# Designing a nanobody against a Bacteroidota SDR family NAD(P)-dependent oxidoreductase

Target sequence: MSKLKNKVAVITGGNSGIGFGIAEAFKNEGASGTITGRNEVTLNNAVAALKSDFIGIAGDVTKSDDLENIFKKTSDKFGKIDVLVVNAGGVVDGLPMADIENITEEGYDRYMDLNLKSSYFTVKKALPYLNDGASIILIGSSAAHRAAPGMAIYSAAKAAIISLAKGLSLDLLPRKIRVNTLSPDL

Starting nanobody, numbered sequentially like the target: QVQLQESGGGLVQPGGSLRLSCAASGSVSSPAIWGWYRQTPGNQRELVATILGPSFKDYADSLKGRFTISRENAENTVYLQMNSLKPEDTAIYYCKYDNPFLPGVDEEYWGQGTQVTVSS

Predicted complex (target, then binder):
């Protein structure tokens, strides 16, 4: 079954977890493309497992220059992108989630940057490199629908991803680019 | 018209085991995420397990170690092995297929559910 034969994919956060699972499934269906991650060790291991069909580009999705580099290098090697999976997110390295009494303004900003802002700008930076008719998947979380102590900002960002997908789908309709959310833990 | 059909539910004593199956009645696309969910009366469906591709499996934290999701290669069938069953596992179990990945294709299917009852 080669449903993605000759298709180009980019998976942010594709070096571990569900991101790697998606990349592996895509490879098994004939796709080529790029996975990204900040941790070079896990990225190199993931690339080795995906062999020559995928490349790894280290990068921080909160940095505009890193996003541009990821998409430019992908396009240079494989051509325009057919599937974009926006999965990078989660806990900020070195900064555990904190409740409202303990969160700092820096902590707030870094969580929003990683879990909401980076998703928007990942899509924006990808646009010149996407084929018309491409599929964009924003990876969500059940935290968008459930409350837990210490998770208010993360949950708010993930709830905003749902609304963002709706708006981006309308913006990209003229190019027949679909934007959906996927919450594997929902 | 694709339909998912769960089977393998039933009545079992606490500590027992059941294996649920979910089969698609038509052609479904891959890659895709398959999942098992469960629902008790008056509550929302809750995730039990998901499987994607050859190596990604994820489980609800409270069920890890007792439940195992698996899938046969080249087949449209996913399984849930449930061991060490407890009365609180009593629910309707639903299979889900979800595939937003393919350009120009968006597929989501739910099964009709199979009842699991754990009672002495």
């Amino acid at each position: 079954m080669s449903k993605l034969k000759n298709k180009v994919a980019v998976i942010t956060g594709g070096n571990s977890g569900i991101g790697f699972g998606i990349a592996e499934a895509f490879k098994n269906e004939g796709a080529s493309g790029t996975i990204t991650g900040r941790n070079e060790v896990t990225l190199n291991n993931a690339v080795a497992a995906l062999k020559s069909d995928f490349i790894g580009i280290a990068g921080d999705v909160t940095k505009s220059d890193d996003l541009e580099n990821i998409f430019k290098k992908t396009s240079d090697k494989f051509g325009k992108i057919d599937v974009l999976v926006v999965n990078a997110g989660g806990v900020v390295d070195g900064l555990p989630m904190a409740d409202i009494e303990n969160i700092t303004e820096e902590g707030y900003d870094r969580y929003m940057d990683l879990n909401l802002k980076s998703s928007y700008f990942t899509v924006k930076k990808a646009l010149p490199y996407l084929n018309d008719g491409a599929s964009i998947i924003l990876i969500g979380s059940s935290a968008a629908h459930r409350a837990a102590p210490g998770m208010a900002i993360y949950s708010a960002a993930k709830a905003a991803i749902i609304s963002l997908a709706k708006g981006l789908s309308l913006d990209l309709l003229p190019r027949k680019i679909r934007v959906n959310t996927l919450s594997p833990d929902l | 018209q694709v339909q998912l059909q769960e089977s393998g539910g039933g009545l079992v004593q606490p500590g027992g085991s059941l294996r649920l199956s979910c089969a698609a009645s038509g052609s479904v696309s891959s890659p895709a995420i398959w999942g098992w969910y469960r629902q008790t009366p008056g509550n929302q469906r809750e995730l039990v397990a998901t499987i994607l591709g050859p190596s990604f499996k994820d489980y609800a934290d409270s069920l890890k170690g007792r439940f195992t999701i698996s899938r046969e290669n080249a087949e449209n069938t996913v399984y849930l092995q449930m061991n060490s069953l407890k009365p609180e596992d009593t629910a309707i179990y639903y299979c889900k297929y979800d595939n937003p990945f393919l350009p120009g294709v968006d597929e989501e299917y739910w099964g009709q559910g199979t009842q699991v009852t754990v009672s002495s």

Every structure here is computed, and every verdict on binding comes from a prediction of the interface rather than a measurement.

## 1. Pro31 to Val, Leu102 to Phe

Is this design predicted to bind more tightly than the starting nanobody? No, far more weakly. In the parent sequence, CDR1's Pro31 rests against the target's Leu4, Ala25, Phe26 and Glu29. CDR3's Leu102 touches target Lys3 and Leu4, and its backbone hydrogen-bonds to Arg178. The variant has no reliable pose, so neither mutation can be singled out.

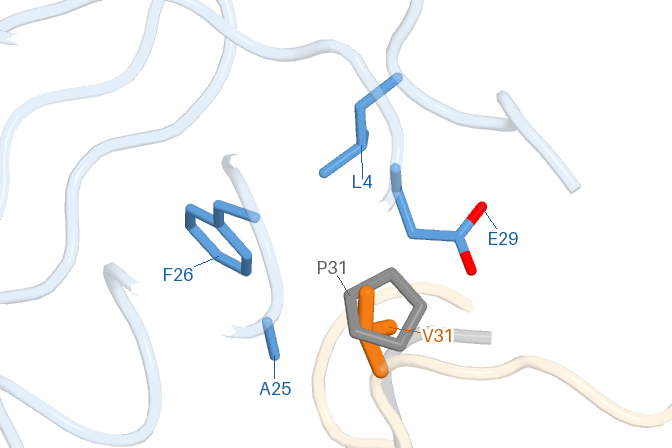
Pro31 to Val beside target Leu4, Ala25, Phe26 and Glu29, with the old side chain gray, the new one orange and target residues blue. In every panel, a dashed line is a polar contact in that particular model; the description keeps to bonds found in a majority of the models.

## 2. Pro31 to Gln, Leu102 to Tyr

Is this variant predicted to be the better binder? No, much worse, and again it cannot be placed with confidence. Both designs so far put an aromatic ring at binder position 102, which may fit poorly beside target Lys3 and Leu4, but both also remove Pro31.

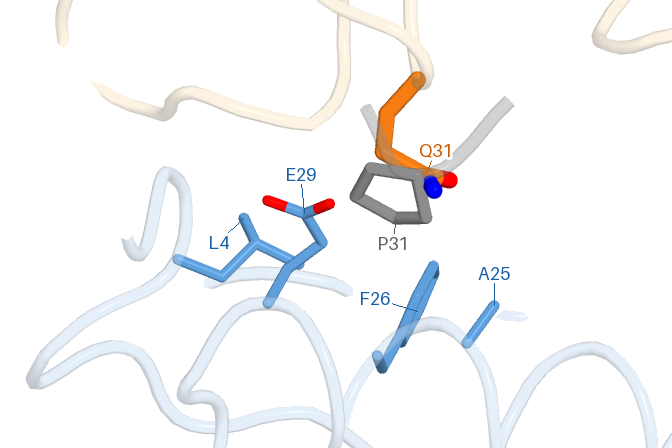
Pro31 to Gln beside target Leu4, Ala25, Phe26 and Glu29.

## 3. Thr50 to Val, Phe56 to Arg

What is the predicted effect on complex formation? It is strongly disfavoured, and no dependable pose emerges. In the parent's CDR2, Thr50 only grazes target Pro184, while Phe56 lies against Gly17 and Ile18. Putting a charge on that nonpolar patch is a plausible cause, though it is not tested alone.

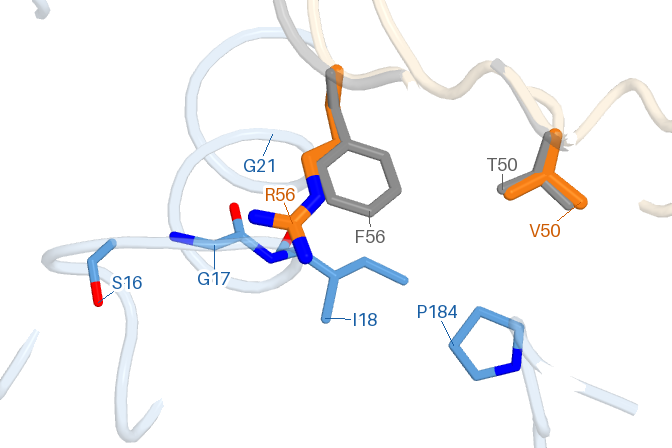
Phe56 to Arg and Thr50 to Val, laid onto the parent's pose near target Gly17, Ile18 and Pro184.

## 4. Val105 to Lys

Which way does predicted affinity move? Downward. The binder's Val105 makes a backbone hydrogen bond to target Arg178, whereas lysine hardly reaches that residue, perhaps because the two positive charges repel. The pose shifts: CDR1 gains contacts with target Lys3, but CDR2 loses its packing on Glu24 and Ala25.

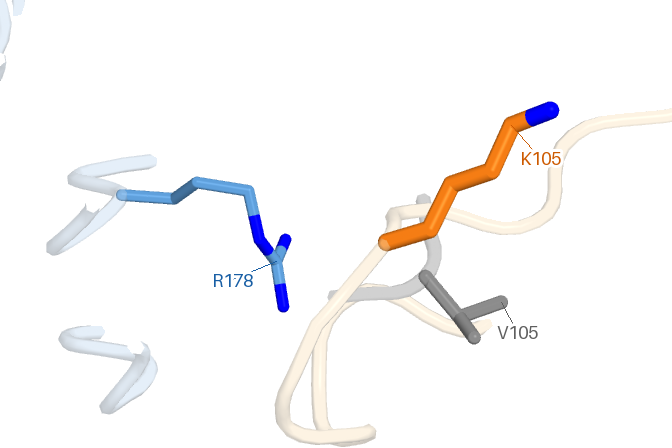
Val105 to Lys beside target Arg178.

## 5. Lys57 to Thr, Gly104 to Asp

Is this design predicted to bind more tightly than the parent sequence? Yes, and both mutations carry forward. The binder's Lys57 has no steady partner, and Gly104 only brushes target Gly133 and Arg178. Their replacements each form a backbone-to-backbone hydrogen bond, Thr57 with target Asp185 and Asp104 with Gly133, so the side chains may help by positioning the main chain. The pose also shifts, bringing the binder's Ser27 and Ser29 onto target Lys3.

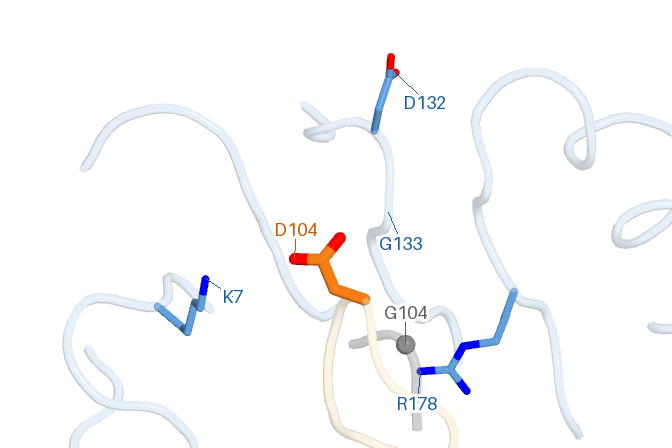
Gly104 to Asp among target Lys7, Asp132, Gly133 and Arg178.

## 6. Pro31 to Ala, Thr57 to Lys

Does this pair make a better predicted binder? No, a worse one. Alanine keeps proline's contacts with target Ala25 and Phe26, but lysine loses the backbone bond to Asp185. The binder's Phe101 also slips off target Val85. These losses could explain the drop, as could giving up proline's rigidity.

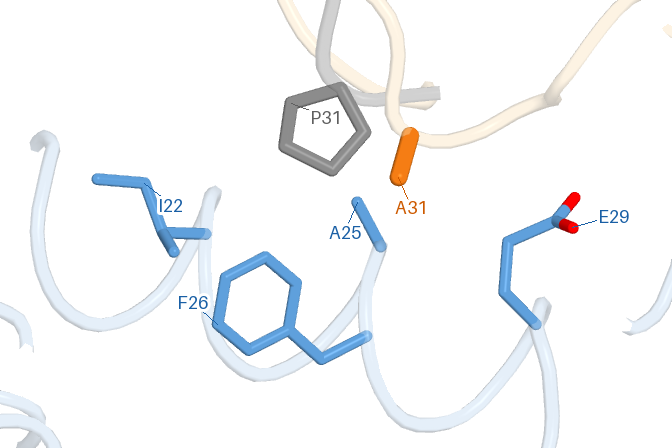
Pro31 to Ala beside target Ile22, Ala25, Phe26 and Glu29.

## 7. Gly53 to Leu

How is complex formation predicted to respond? It is favoured, and Leu53 joins the parent sequence. The binder's glycine makes no lasting contact, while leucine settles against Gly21 in a target helix. A helical glycine leaves room for a nonpolar side chain, and covering it probably drives the gain. The improvement comes even though the binder's Thr57 loses its bond to target Asp185.

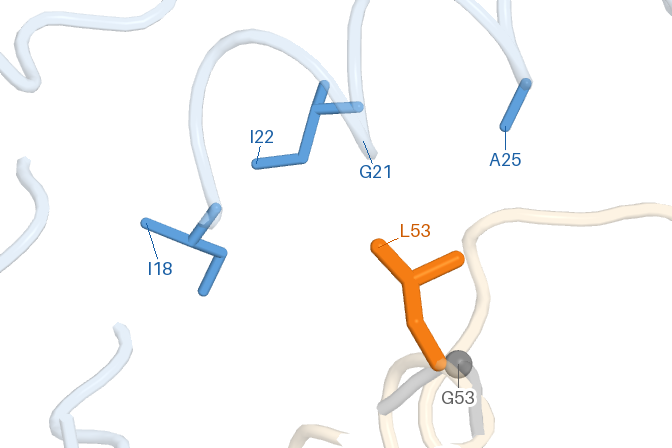
Gly53 to Leu beside target Ile18, Gly21, Ile22 and Ala25.

## 8. Pro103 to Asn, Val105 to Glu

Where does predicted affinity go? Sharply down, with no trustworthy pose. In the parent, Pro103 sits against target Lys7 and Asp82, and Val105's backbone bonds to Arg178. Glutamate might seem a natural partner for that arginine, but any benefit could be swamped by losing the proline that stiffens CDR3.

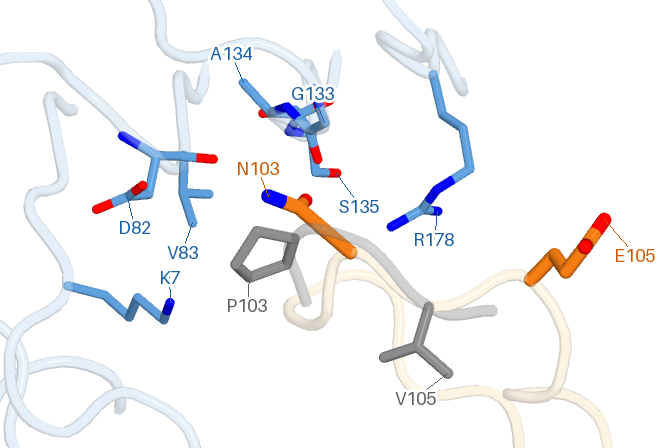
Pro103 to Asn and Val105 to Glu, laid onto the parent's pose near target Lys7, Asp82 and Arg178.

## 9. Pro54 to Glu, Asp106 to Arg

Is tighter binding predicted for this variant? Yes, and both mutations are kept. Binder position 54 has no stable contact before or after. At 106, a salt bridge with target Arg178 gives way to a hydrogen bond with Asn180, and the binder's Phe101 gains a backbone bond to target Ser135. Better seating of CDR3 may outweigh the lost ion pair, though Glu54 could contribute indirectly.

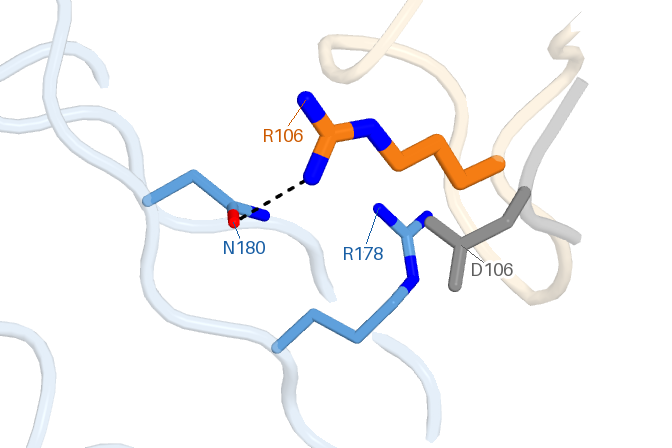
Asp106 to Arg beside target Arg178 and Asn180.

## 10. Pro31 to Leu, Asp58 to Glu

Is this the better binder by prediction? No, it is comparable, so the parent stays. Leu31 keeps the contacts with target Ala25 and Phe26 and adds Leu4. Glu58 touches target Ser183, giving up aspartate's salt bridge with Arg146 but also its uncomfortable closeness to the negative Asp185. The changes may cancel, or each may matter little.

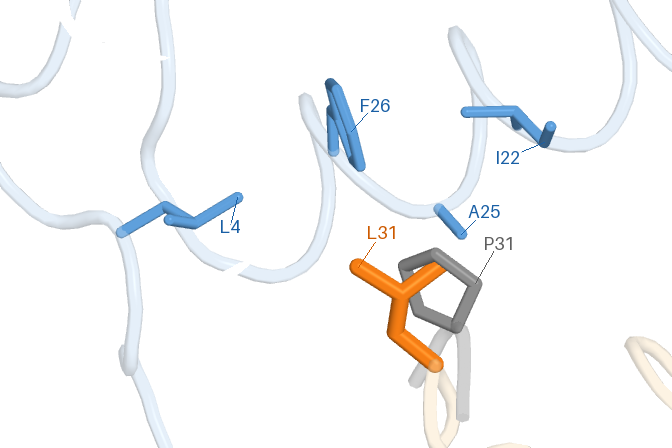
Pro31 to Leu beside target Leu4, Ile22, Ala25 and Phe26.

## 11. Ser27 to Phe, Pro103 to Gln

What do the predictions say about complex formation? It is heavily disfavoured, leaving no credible pose. The parent's Ser27 touches target Met1 and makes a backbone bond to Lys3, where a bulky ring may not fit. The design also removes Pro103 from its seat against target Lys7 and Asp82, as design 8 does.

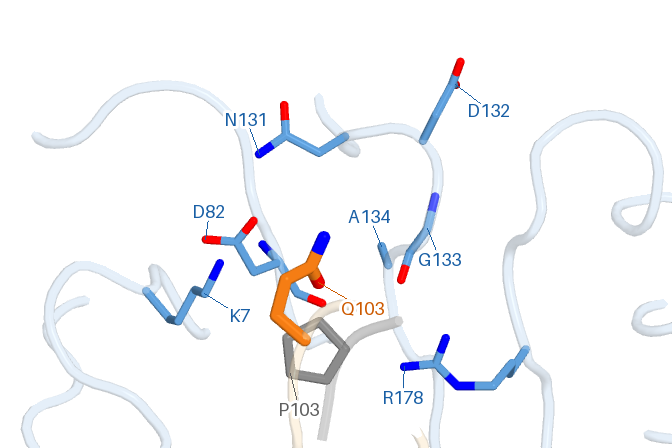
Pro103 to Gln near target Lys7, Asp82, Gly133 and Arg178.

## 12. Ser30 to Gly, Pro31 to Tyr

In which direction does predicted affinity shift? It stays about level. Gly30 loses serine's backbone bond to target Glu29, while Tyr31 hydrogen-bonds to that glutamate and spreads over Leu4, Ala25 and Phe26. Position 31 evidently has room for a large side chain here, which casts more suspicion on the Leu102 mutations in the first two designs.

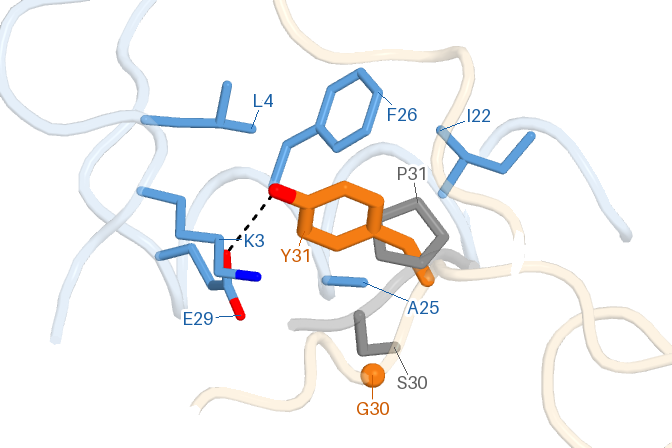
Ser30 to Gly and Pro31 to Tyr beside target Leu4, Ala25, Phe26 and Glu29.

## 13. Asp58 to Glu

Does this mutation alone tighten predicted binding? No, it is essentially unchanged. The longer side chain loses the salt bridge with target Arg146 and only skims Ser183 and Asp185. That bridge may be worth little when it also holds the binder's negative charge near target Asp185.

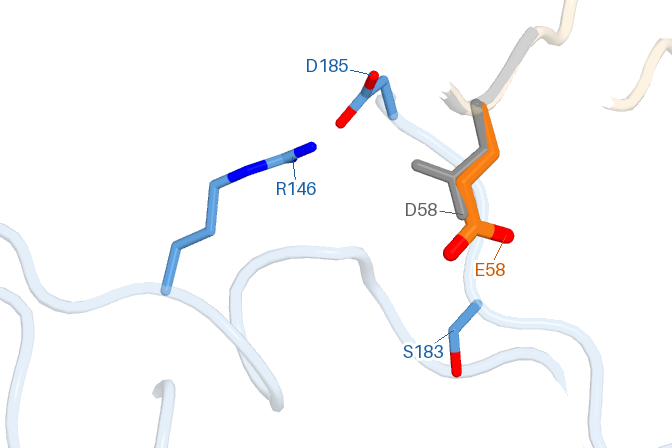
Asp58 to Glu beside target Arg146, Ser183 and Asp185.

## 14. Thr57 to Lys, Tyr59 to Val

Is this design predicted to outdo the parent sequence? No, the two are comparable. Val59 drops tyrosine's backbone bond to target Arg146, and Lys57 finds no regular partner. Unlike in design 6, the parent's Thr57 now scarcely touches target Asp185, so there is probably little to lose by replacing it.

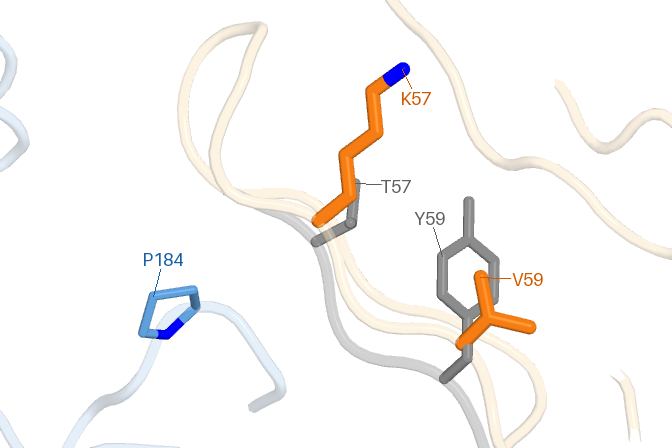
Thr57 to Lys and Tyr59 to Val, with target Pro184.

## 15. Pro31 to Leu

What is this mutation expected to do to complex formation by itself? It leaves it about the same. Leucine again adds target Leu4 to the contacts with Ala25 and Phe26, without a predicted reward. Together with design 13, this suggests that design 10 combines two nearly neutral mutations.

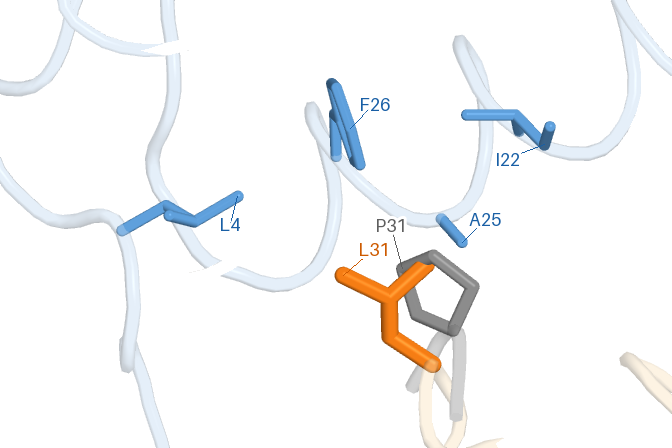
Pro31 to Leu on its own, beside target Leu4, Ile22, Ala25 and Phe26.

## 16. Phe56 to Trp, Pro103 to Trp

Which way does computed affinity go? Far downward, and the pose becomes uncertain. The parent's Phe56 lies on target Ile18, and its Pro103 on Lys7 and Asp82. Tryptophan could crowd either site, and at 103 it also removes proline's constraint on the backbone.

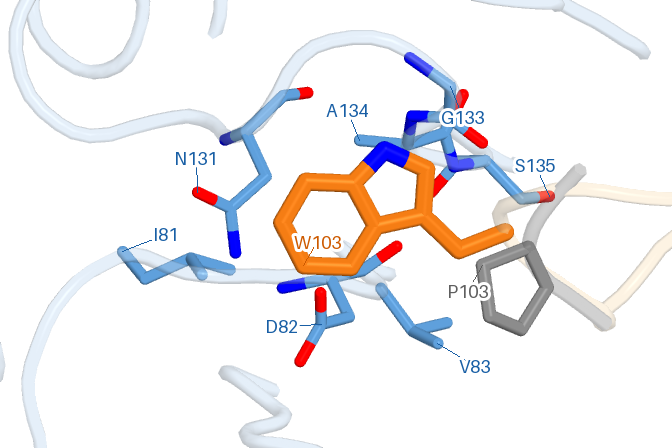
Pro103 to Trp, laid onto the parent's pose near target Asp82, Val83 and Gly133.

## 17. Ile33 to Leu, Pro103 to Thr

Is this variant predicted to hold the target more tightly? No, much more weakly. Both replacements keep their neighbours: Leu33 touches target Leu182, and Thr103 touches Lys7 and Asp82. However, the binder's Phe101 and Asp104 lose their backbone bonds to target Ser135 and Gly133. Proline may shape the loop so that these bonds can form, although Leu33 cannot be cleared.

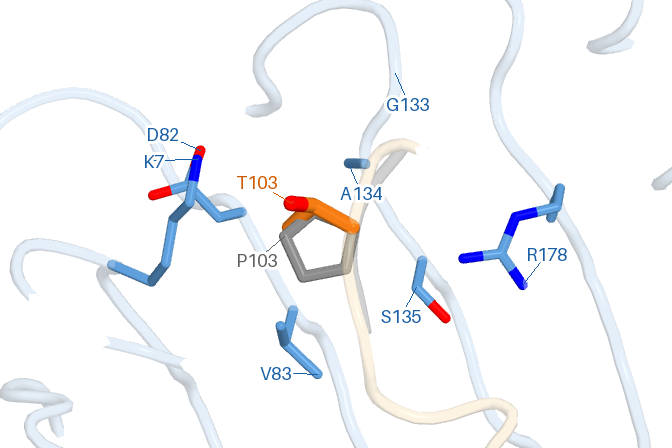
Pro103 to Thr among target Lys7, Asp82, Gly133 and Ser135.

## What this target wants from a binder

The best sequence is design 9, which is predicted to bind far better than the start, with a confidently modelled interface. It carries Gly53 to Leu, Pro54 to Glu, Lys57 to Thr, Gly104 to Asp and Asp106 to Arg.

Final nanobody: QVQLQESGGGLVQPGGSLRLSCAASGSVSSPAIWGWYRQTPGNQRELVATILLESFTDYADSLKGRFTISRENAENTVYLQMNSLKPEDTAIYYCKYDNPFLPDVREEYWGQGTQVTVSS

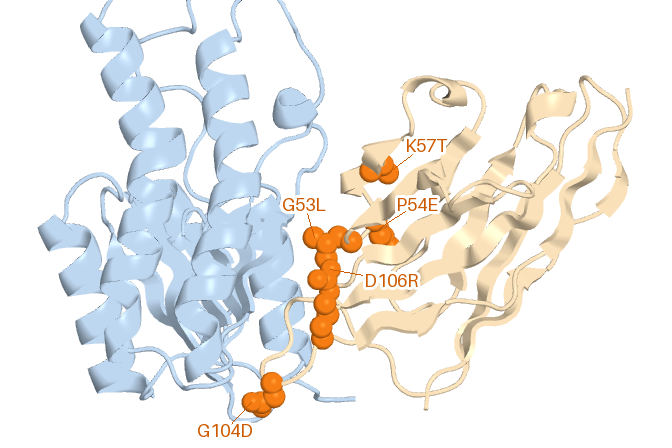
The final complex, with the target pale blue, the binder pale orange and side chains that differ from the start as orange spheres.

The predictions favour a CDR3 that combines nonpolar packing with backbone hydrogen bonds. The binder's Phe101, never mutated here, contacts target Ile22, Phe26, Val85, Ile137 and Leu182, while the main chain from Pro100 to Asp104 bonds to target Gly133, Ser135 and Arg178. Asp104 and Arg106, the latter reaching target Asn180, each arrive as half of a favourable pair.

In CDR2, the predictions favour nonpolar side chains against the target helix: Leu52 and Phe56 on Ile18, and Leu53 on Gly21. Leu53 is the only gain traced to a single mutation. Binder positions 57 to 59 tolerate the changes tried in the final background. So does position 31 in CDR1, where larger side chains add contacts without improving predicted binding.

The predictions argue against lysine at binder position 105, beside target Arg178. They also favour keeping Pro103, Leu102 and Phe56, since every design replacing one of them fares far worse, though always alongside a second mutation.